The target is the 2'-5' RNA ligase of Acrasis kona.

Target sequence: MTKKQAKNTDQTKLIKPSMLSAACIVPPKSVWDQIQRIRSEHDKSYNRWMPHINLLYPFVPPNCFEDAVKSLESDLTFKQLRPFNVIMQNIQYKDDAKYLNVFPQEVEQTSTTIIKVQSTLQKCFPHCSHTGGSIFSPHLTLGQFEKEEISFHSRSIQEEWIPIEFLVTEIHFLSRKSTSDPFQITKVIKLPS

Starting minibinder: SMTREEIYRFLLENMTAEELIELKRFFMKALEKNGDLSVEEEEMLDILFDVMDERDIEDFDIA

Folding the sequences together gives this model.
């Protein structure tokens, strides 16, 4: 058998990445107001992205989403995933970064479900790695600040932050027509219940 | 006159496989660090993916 025939048996795992798509957790709209108030002032990506936690970005090309859904939903590890509660209260930034984030914590303190969701996606779509050599660290970006100011803004926003809690029941495939166009949710994938 | 897309593709098509891999890793590292890329950087990275796919260049980020 040739190399191309082997590729055809696992085609979704061999799909090249695209900057026109992402696999995310998008919080329910009921919790957007607080996030969007901050992002509208401080996030340069406000107009291109809704509130989101990236799981794989870049992701498979948008014209592959139907096949990607089928591949993910048939995965044995995916079938064992269940809905889980997150609380978003911890506001921090990484060293050497201008980006201020809020970090989801699972309500059950020992739960690692968000990590398992991401690793399942990564396994199913190995060419769409979250590269850079770092361990996956789920986060929702609130905005960009100068390095000299970010510690002040982090503290100020944290002091007024009302913790956001929601049940994660689904993941989202986002797509856009070009890198200058806003993302839209084009597939919703329910976690098994 | 050439579009931005045509300029980017011309530049990328004239790079070696090693140079393309290093550039991809640079952008992916910048994306991880900053959580975002500019519209122009996203466009270049998407064209880079196309060029690498057309030339059968694979980059296994675990290496």
């Amino acid at each position: 058998m040739t190399k191309k025939q082997a590729k055809n048996t696992d085609q979704t795992k061999l799909i090249k990445p695209s900057m026109l798509s992402a696999a995310c957790i998008v919080p329910p709209k009921s919790v957007w107001d607080q996030i969007q108030r901050i992002r509208s002032e401080h996030d340069k990506s406000y107009n291109r992205w809704m509130p989101h936690i990236n799981l794989l970005y870049p992701f498979v090309p948008p014209n592959c989403f139907e096949d990607a859904v089928k591949s993910l939903e048939s995965d044995l590890t995916f079938k064992q995933l269940r809905p889980f509660n997150v609380i978003m209260q911890n506001i921090q930034y990484k060293d050497d970064a201008k980006y201020l984030n809020v970090f989801p914590q699972e309500v059950e303190q020992t739960s690692t479900t968000i990590i398992k969701v991401q690793s399942t996606l990564q396994k199913c779509f190995p060419h769409c790695s979250h590269t850079g050599g770092s361990i996956f660290s789920p986060h929702l970006t609130l905005g960009q600040f100068e390095k000299e100011e970010i510690s002040f803004h982090s503290r100020s926003i944290q002091e007024e932050w009302i913790p956001i809690e929601f049940l994660v029941t689904e993941i989202h495939f986002l797509s856009r027509k070009s890198t200058s166009d806003p993302f839209q949710i084009t597939k919703v994938i329910k976690l098994p219940s | 006159s050439m579009t931005r897309e045509e300029i980017y593709r011309f530049l990328l098509e004239n790079m070696t496989a090693e140079e393309l891999i290093e550039l991809k890793r640079f952008f992916m590292k910048a994306l991880e660090k900053n959580g975002d890329l500019s519209v122009e950087e996203e466009e270049m990275l998407d064209i880079l993916f196309d060029v690498m796919d057309e030339r059968d260049i694979e980059d296994f980020d675990i290496a």

All structures and outcomes here are computed, with predicted interface scores standing in for measured affinities.

The first mutant is L31M+D53S. Binder L31, in helix 2, rests against target Y57, and D53, in helix 3, against target K16. The pair is predicted to be neutral, so the starting design remains the current lead. Both new side chains keep the old partners, which may explain the tie. Around target Y99, binder E32 gains a backbone hydrogen bond while N34 and D36 lose their packing.

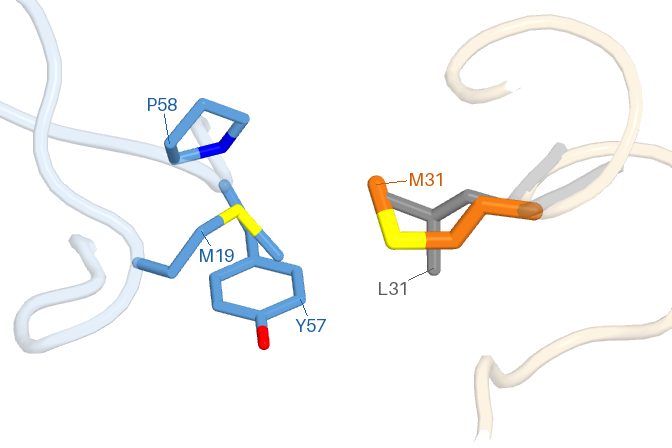
L31M near target M19, Y57 and P58, with the old side chain in gray, the new one in orange and target residues in blue. These views use one predicted model apiece and draw its polar contacts as dashes; some don't hold up in repeat predictions, and the text doesn't count them.

Next comes D46N+D61L. D46, in helix 3, lies against target M19 and hydrogen-bonds to its backbone, while the loop residue D61 touches target T131. This mutant is expected to be a stronger binder and becomes the current lead. N46 keeps the same contacts, and L61 finds no steady partner. Shedding negative charge may help, but the contacts don't explain the gain or say which swap supplies it.

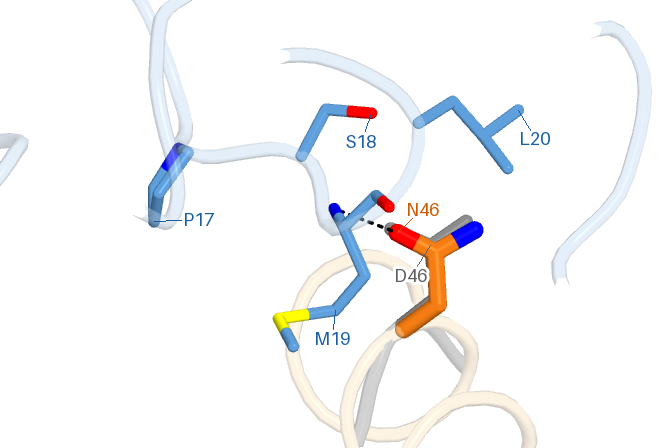
D46N beside target P17, S18, M19 and L20.

In M28E+E43N, the old methionine reaches from helix 2 to target P58, and the old glutamate in helix 3 only grazes target T179. The result is inferior by the score. N43 settles against T179, but E28 leaves P58 and just brushes target G132. Trading a hydrophobic contact for a charge is the likely cost, though neither swap is tested alone.

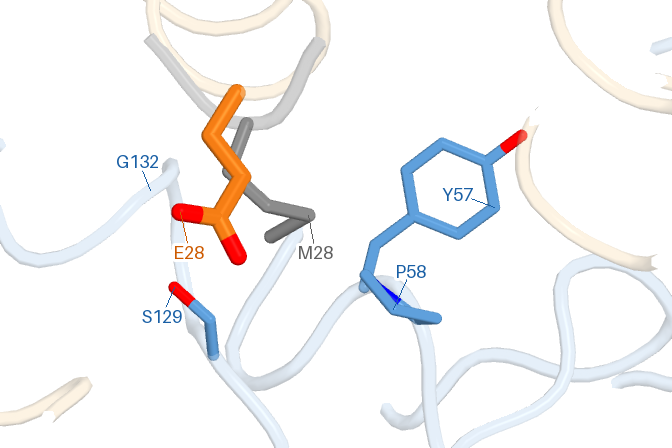
M28E with target Y57, P58, S129 and G132.

D36H changes the loop between helices 2 and 3. In the starting design, this aspartate hydrogen-bonds to target S45, forms a salt bridge with R48 and touches Y99. The swap is predicted to be beneficial and joins the current lead. H36 lies against target K44 and Q144. Binder N34 loses its packing on Y99, but backbone hydrogen bonds appear from binder E32, L37 and V39 to target Y99, R48 and T179, respectively. Histidine seems to seat this whole stretch better, outweighing the salt bridge.

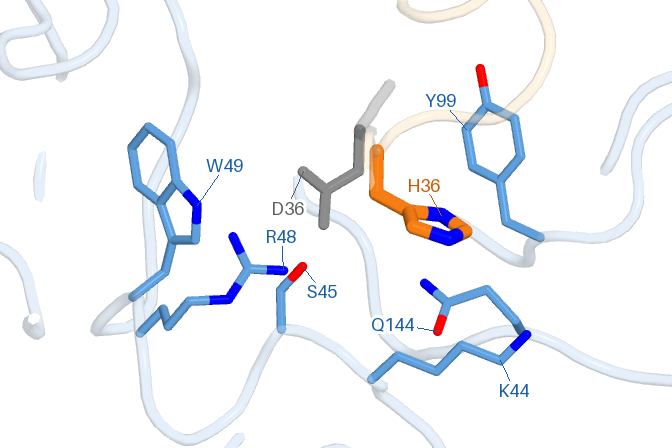
D36H among target K44, S45, R48, W49, Y99 and Q144.

E43Q removes the charge from the helix 3 residue that skims target T179. The score is essentially unchanged, and the current lead stays. Q43 is just as peripheral, so charge probably matters little here.

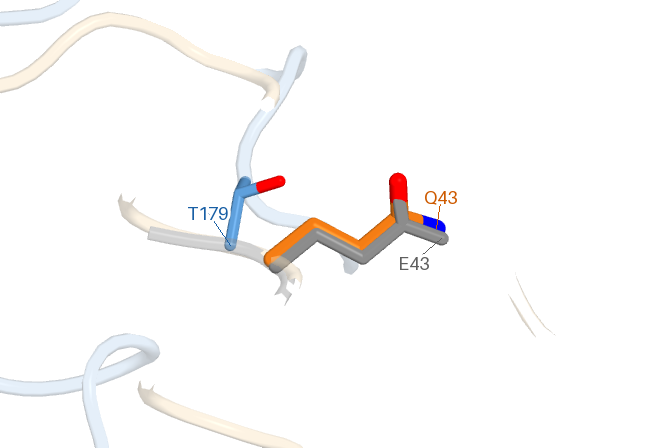
E43Q next to target T179.

E32K+N46D reverses a charge in helix 2 and restores the original aspartate in helix 3. E32 hydrogen-bonds to target Y99 and S134, and N46 to the backbone of target M19. The mutant is expected to be a much weaker binder. D46 holds on to M19, but K32 loses its bonds and merely brushes target G132. Binder H36 shifts from Q144 to Y99, and L37 lets go of R48. Lysine cannot accept hydrogen bonds as glutamate does, a plausible cause, although the reversion may contribute.

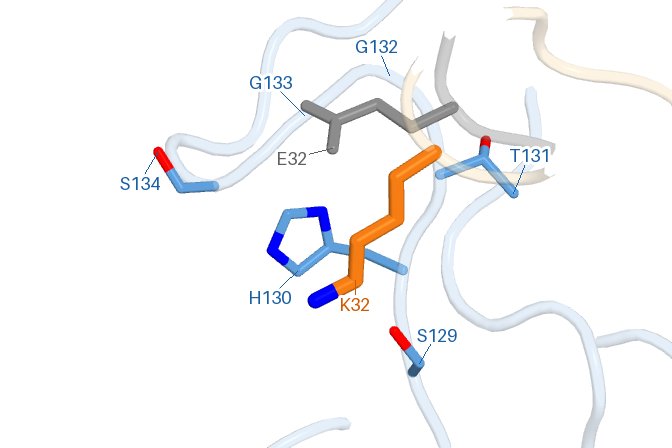
E32K along the target loop from S129 to S134.

N34D alters a helix 2 residue that now has only glancing contact with target Y99. It is predicted to be neutral and is not kept. D34 hovers near target K98, Y99 and Q144, apparently too loosely for its charge to count.

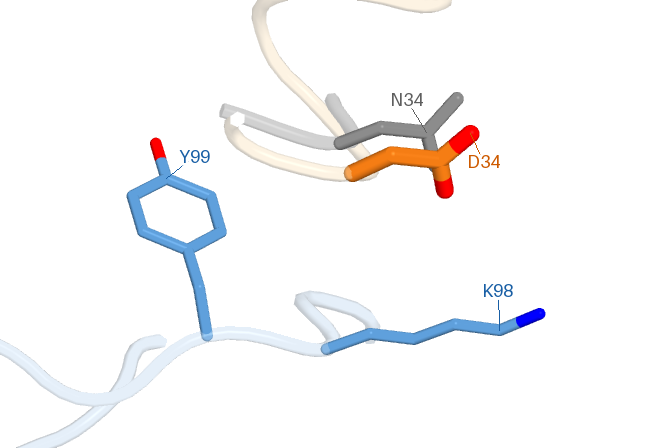
N34D near target K98 and Y99.

V39D+F60Y pairs a helix 3 swap with one in the tail. V39 nestles against target R48, T179 and S180, with a backbone hydrogen bond to T179, while F60 grazes target P126 and H127. By the score, this mutant is far inferior. D39 gains a salt bridge to R48 but abandons T179 and S180, Y60 has no steady contact, and binder H36 slips off Q144. The new charge pair probably cannot replace valine's snug fit, though the share due to F60Y is unknown.

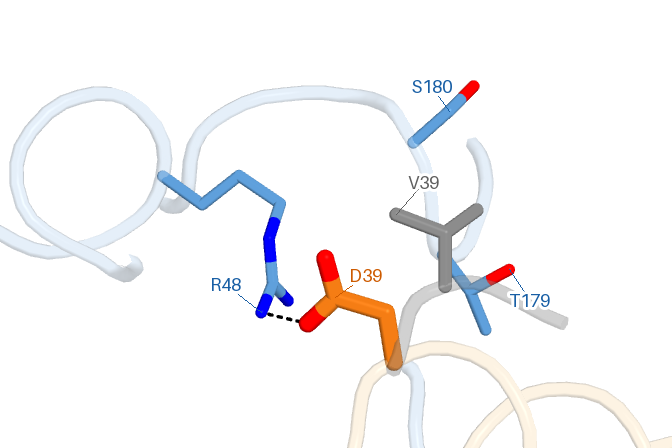
V39D with target R48, T179 and S180.

L31A+E32A trims neighbors in helix 2: the leucine on target Y57 and the glutamate bonded to target Y99 and S134. The combination is predicted to be deleterious. A31 no longer reaches Y57. A32 keeps the backbone bond to Y99 and touches T131, but loses S134. Either loss could account for the decline.

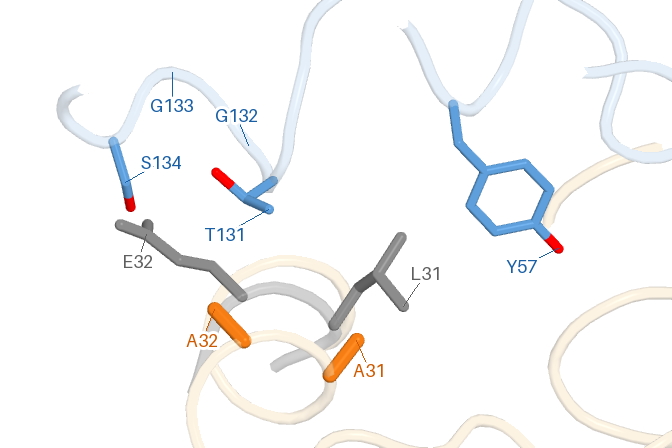
L31A and E32A with target Y57 and T131 through S134.

L45K+F49M changes the hydrophobic face of helix 3, where L45 meets target M19 and F49 covers target P17, M19 and P58. Much weaker binding is expected. The complex cannot be modelled with confidence, so there are no new contacts to read. Pushing a charged lysine into this oily patch is a reasonable suspect.

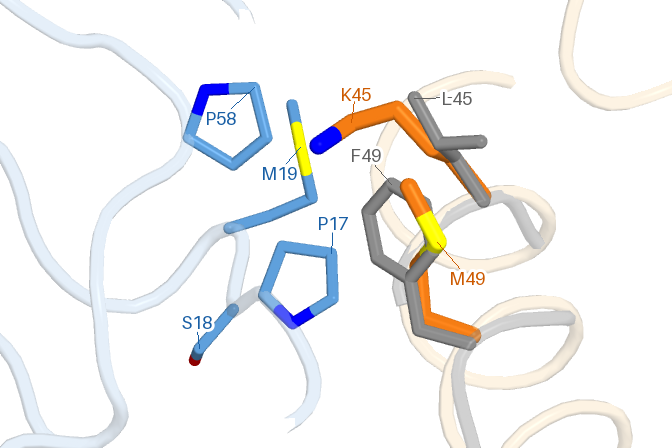
L45K and F49M, overlaid on the earlier design's pose, with target P17, S18, M19 and P58.

N34Y+N46Y puts tyrosines in place of the asparagine skimming target Y99 and the one bonded to the backbone of target M19. The prediction is strongly deleterious. Y34 remains marginal. Y46 lies against target M19 and L20 without the hydrogen bond, and binder V39 loses its bond to T179. Aspartate and asparagine both make the M19 bond, so a bulky ring may fit poorly at position 46.

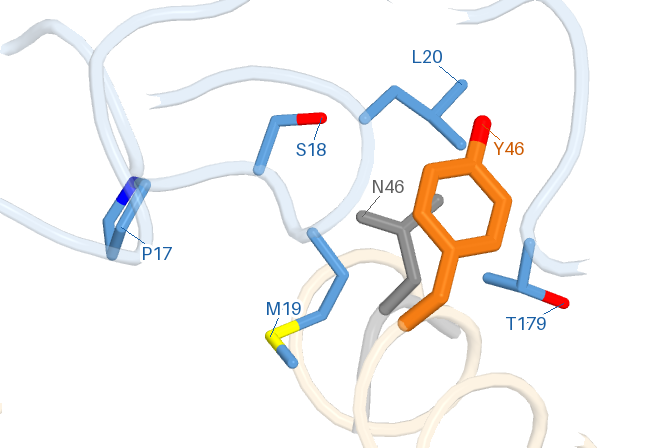
N46Y with target P17 through L20 and T179.

In E42T+D56Y, the loop residue D56 has no steady partner. E42, in helix 3, forms salt bridges with target R48 and R176, hydrogen-bonds to Y57, and touches M19 and T179. The mutant scores far below the current lead. No reliable binding arrangement emerges. Threonine is short and uncharged, so losing the glutamate's network is the likelier cause.

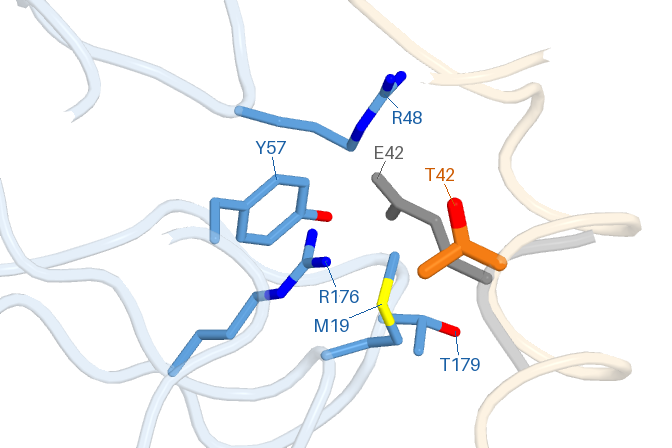
E42T with target M19, R48, Y57, R176 and T179.

F49M+D50W again replaces the phenylalanine over target P17, M19 and P58, this time along with the helix 3 aspartate that forms a salt bridge to target K16. It is expected to be a weaker binder. M49 keeps the old partners and adds target S18, binder E43 moves onto T179, and W50 makes no lasting contact. The lost salt bridge may be the cost. Since M49 can occupy this site, the earlier collapse of L45K+F49M more likely involves the lysine.

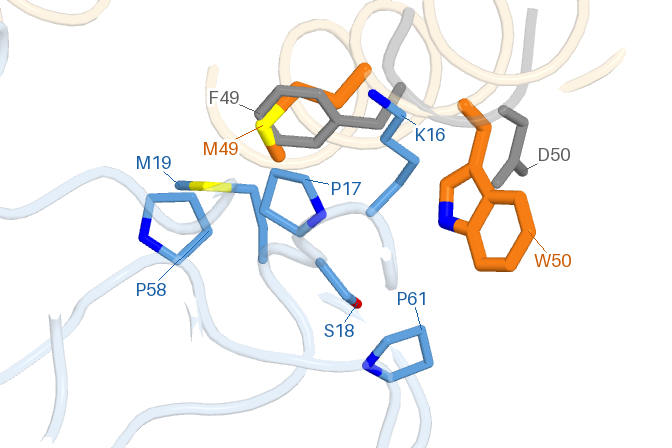
F49M and D50W with target K16 through M19, P58 and P61.

I21K+L31M makes both its swaps in helix 2. I21 has no steady target contact, and L31 rests on target Y57. The mutant is superior by the score and becomes the current lead. M31 stays on Y57 and K21 remains out of contact, so the contacts offer no explanation. L31M was part of a neutral pair earlier, which hints at an indirect effect of K21, but the background has changed and neither swap is isolated.

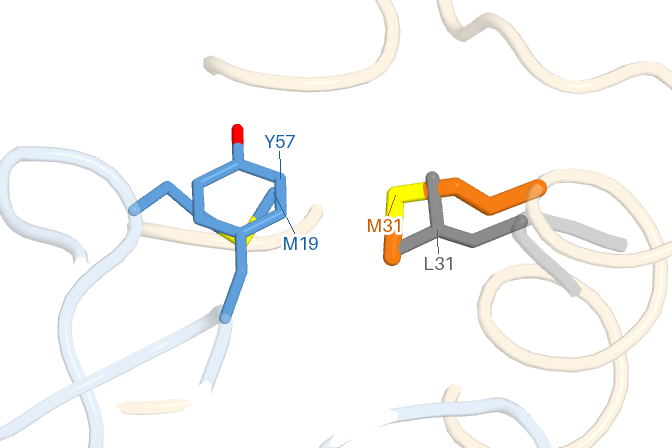
L31M beside target M19 and Y57.

E32S+G35Y shortens the glutamate, which now hydrogen-bonds to target Y99, G132 and S134, and enlarges a loop glycine that grazes target Y99 and Q144. The prediction is deleterious. S32 trades those bonds for one to the backbone of target T131, and Y35 only brushes Y99. Binder M31 gains contact with M19 and N34 with Y99, but L37 loses its bond to R48. Serine may be too short for the glutamate's job, or the loop may need glycine's flexibility.

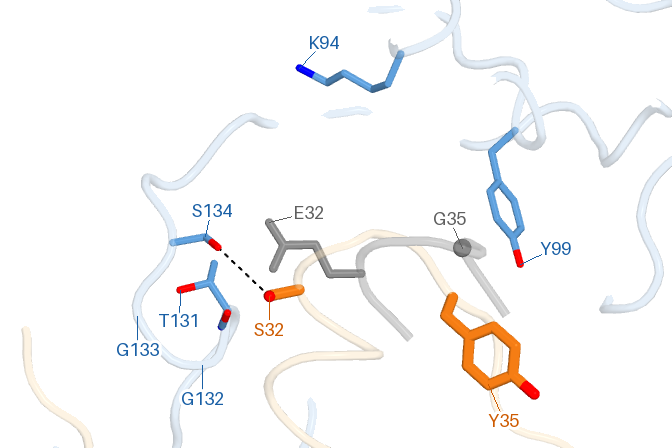
E32S and G35Y with target K94, Y99 and T131 through S134.

The best design overall carries I21K+L31M+D36H+D46N+D61L. It has a confidently modelled interface and is expected to be a much stronger binder than the start.

Final sequence: SMTREEIYRFLLENMTAEELKELKRFFMKAMEKNGHLSVEEEEMLNILFDVMDERDIEDFLIA

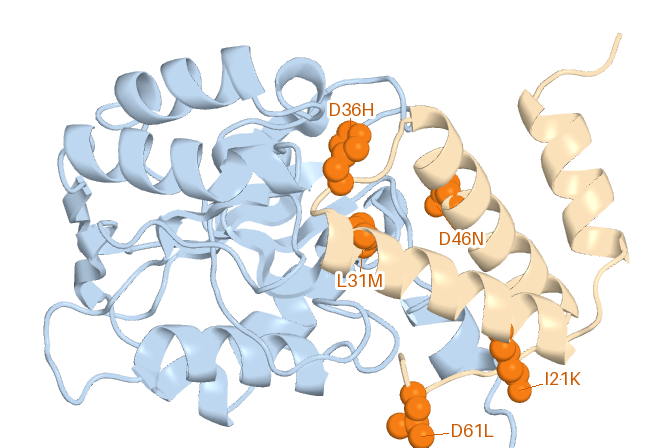
The final complex, with the target in pale blue, the binder in pale orange and side chains that differ from the start as orange spheres.

For this target, the predictions favor a hydrophobic face over its P17, M19, Y57 and P58, supplied by binder M28, methionine or leucine at 31, L45 and F49. Around that face, they favor acidic side chains with specific partners: binder E42 for target R48, R176 and Y57, E32 for the target's G132 to S134 loop, and D50 for target K16. They also favor a compact hydrogen-bonding residue such as asparagine at binder position 46, and valine at 39 against target R48, T179 and S180. Histidine at binder position 36, beside target K44, S45 and Q144, is the only predicted gain traced to a single swap.

Binder positions 34 and 43 tolerate conservative changes. The predictions argue against charges at 28, 39 or 45, replacing the glutamates at 32 or 42, and bulky rings at 46 or 50, although each of these warnings comes from paired swaps. A salt bridge to target R48 is no guarantee of stronger predicted binding, and the fit of the surrounding residues appears to matter as much.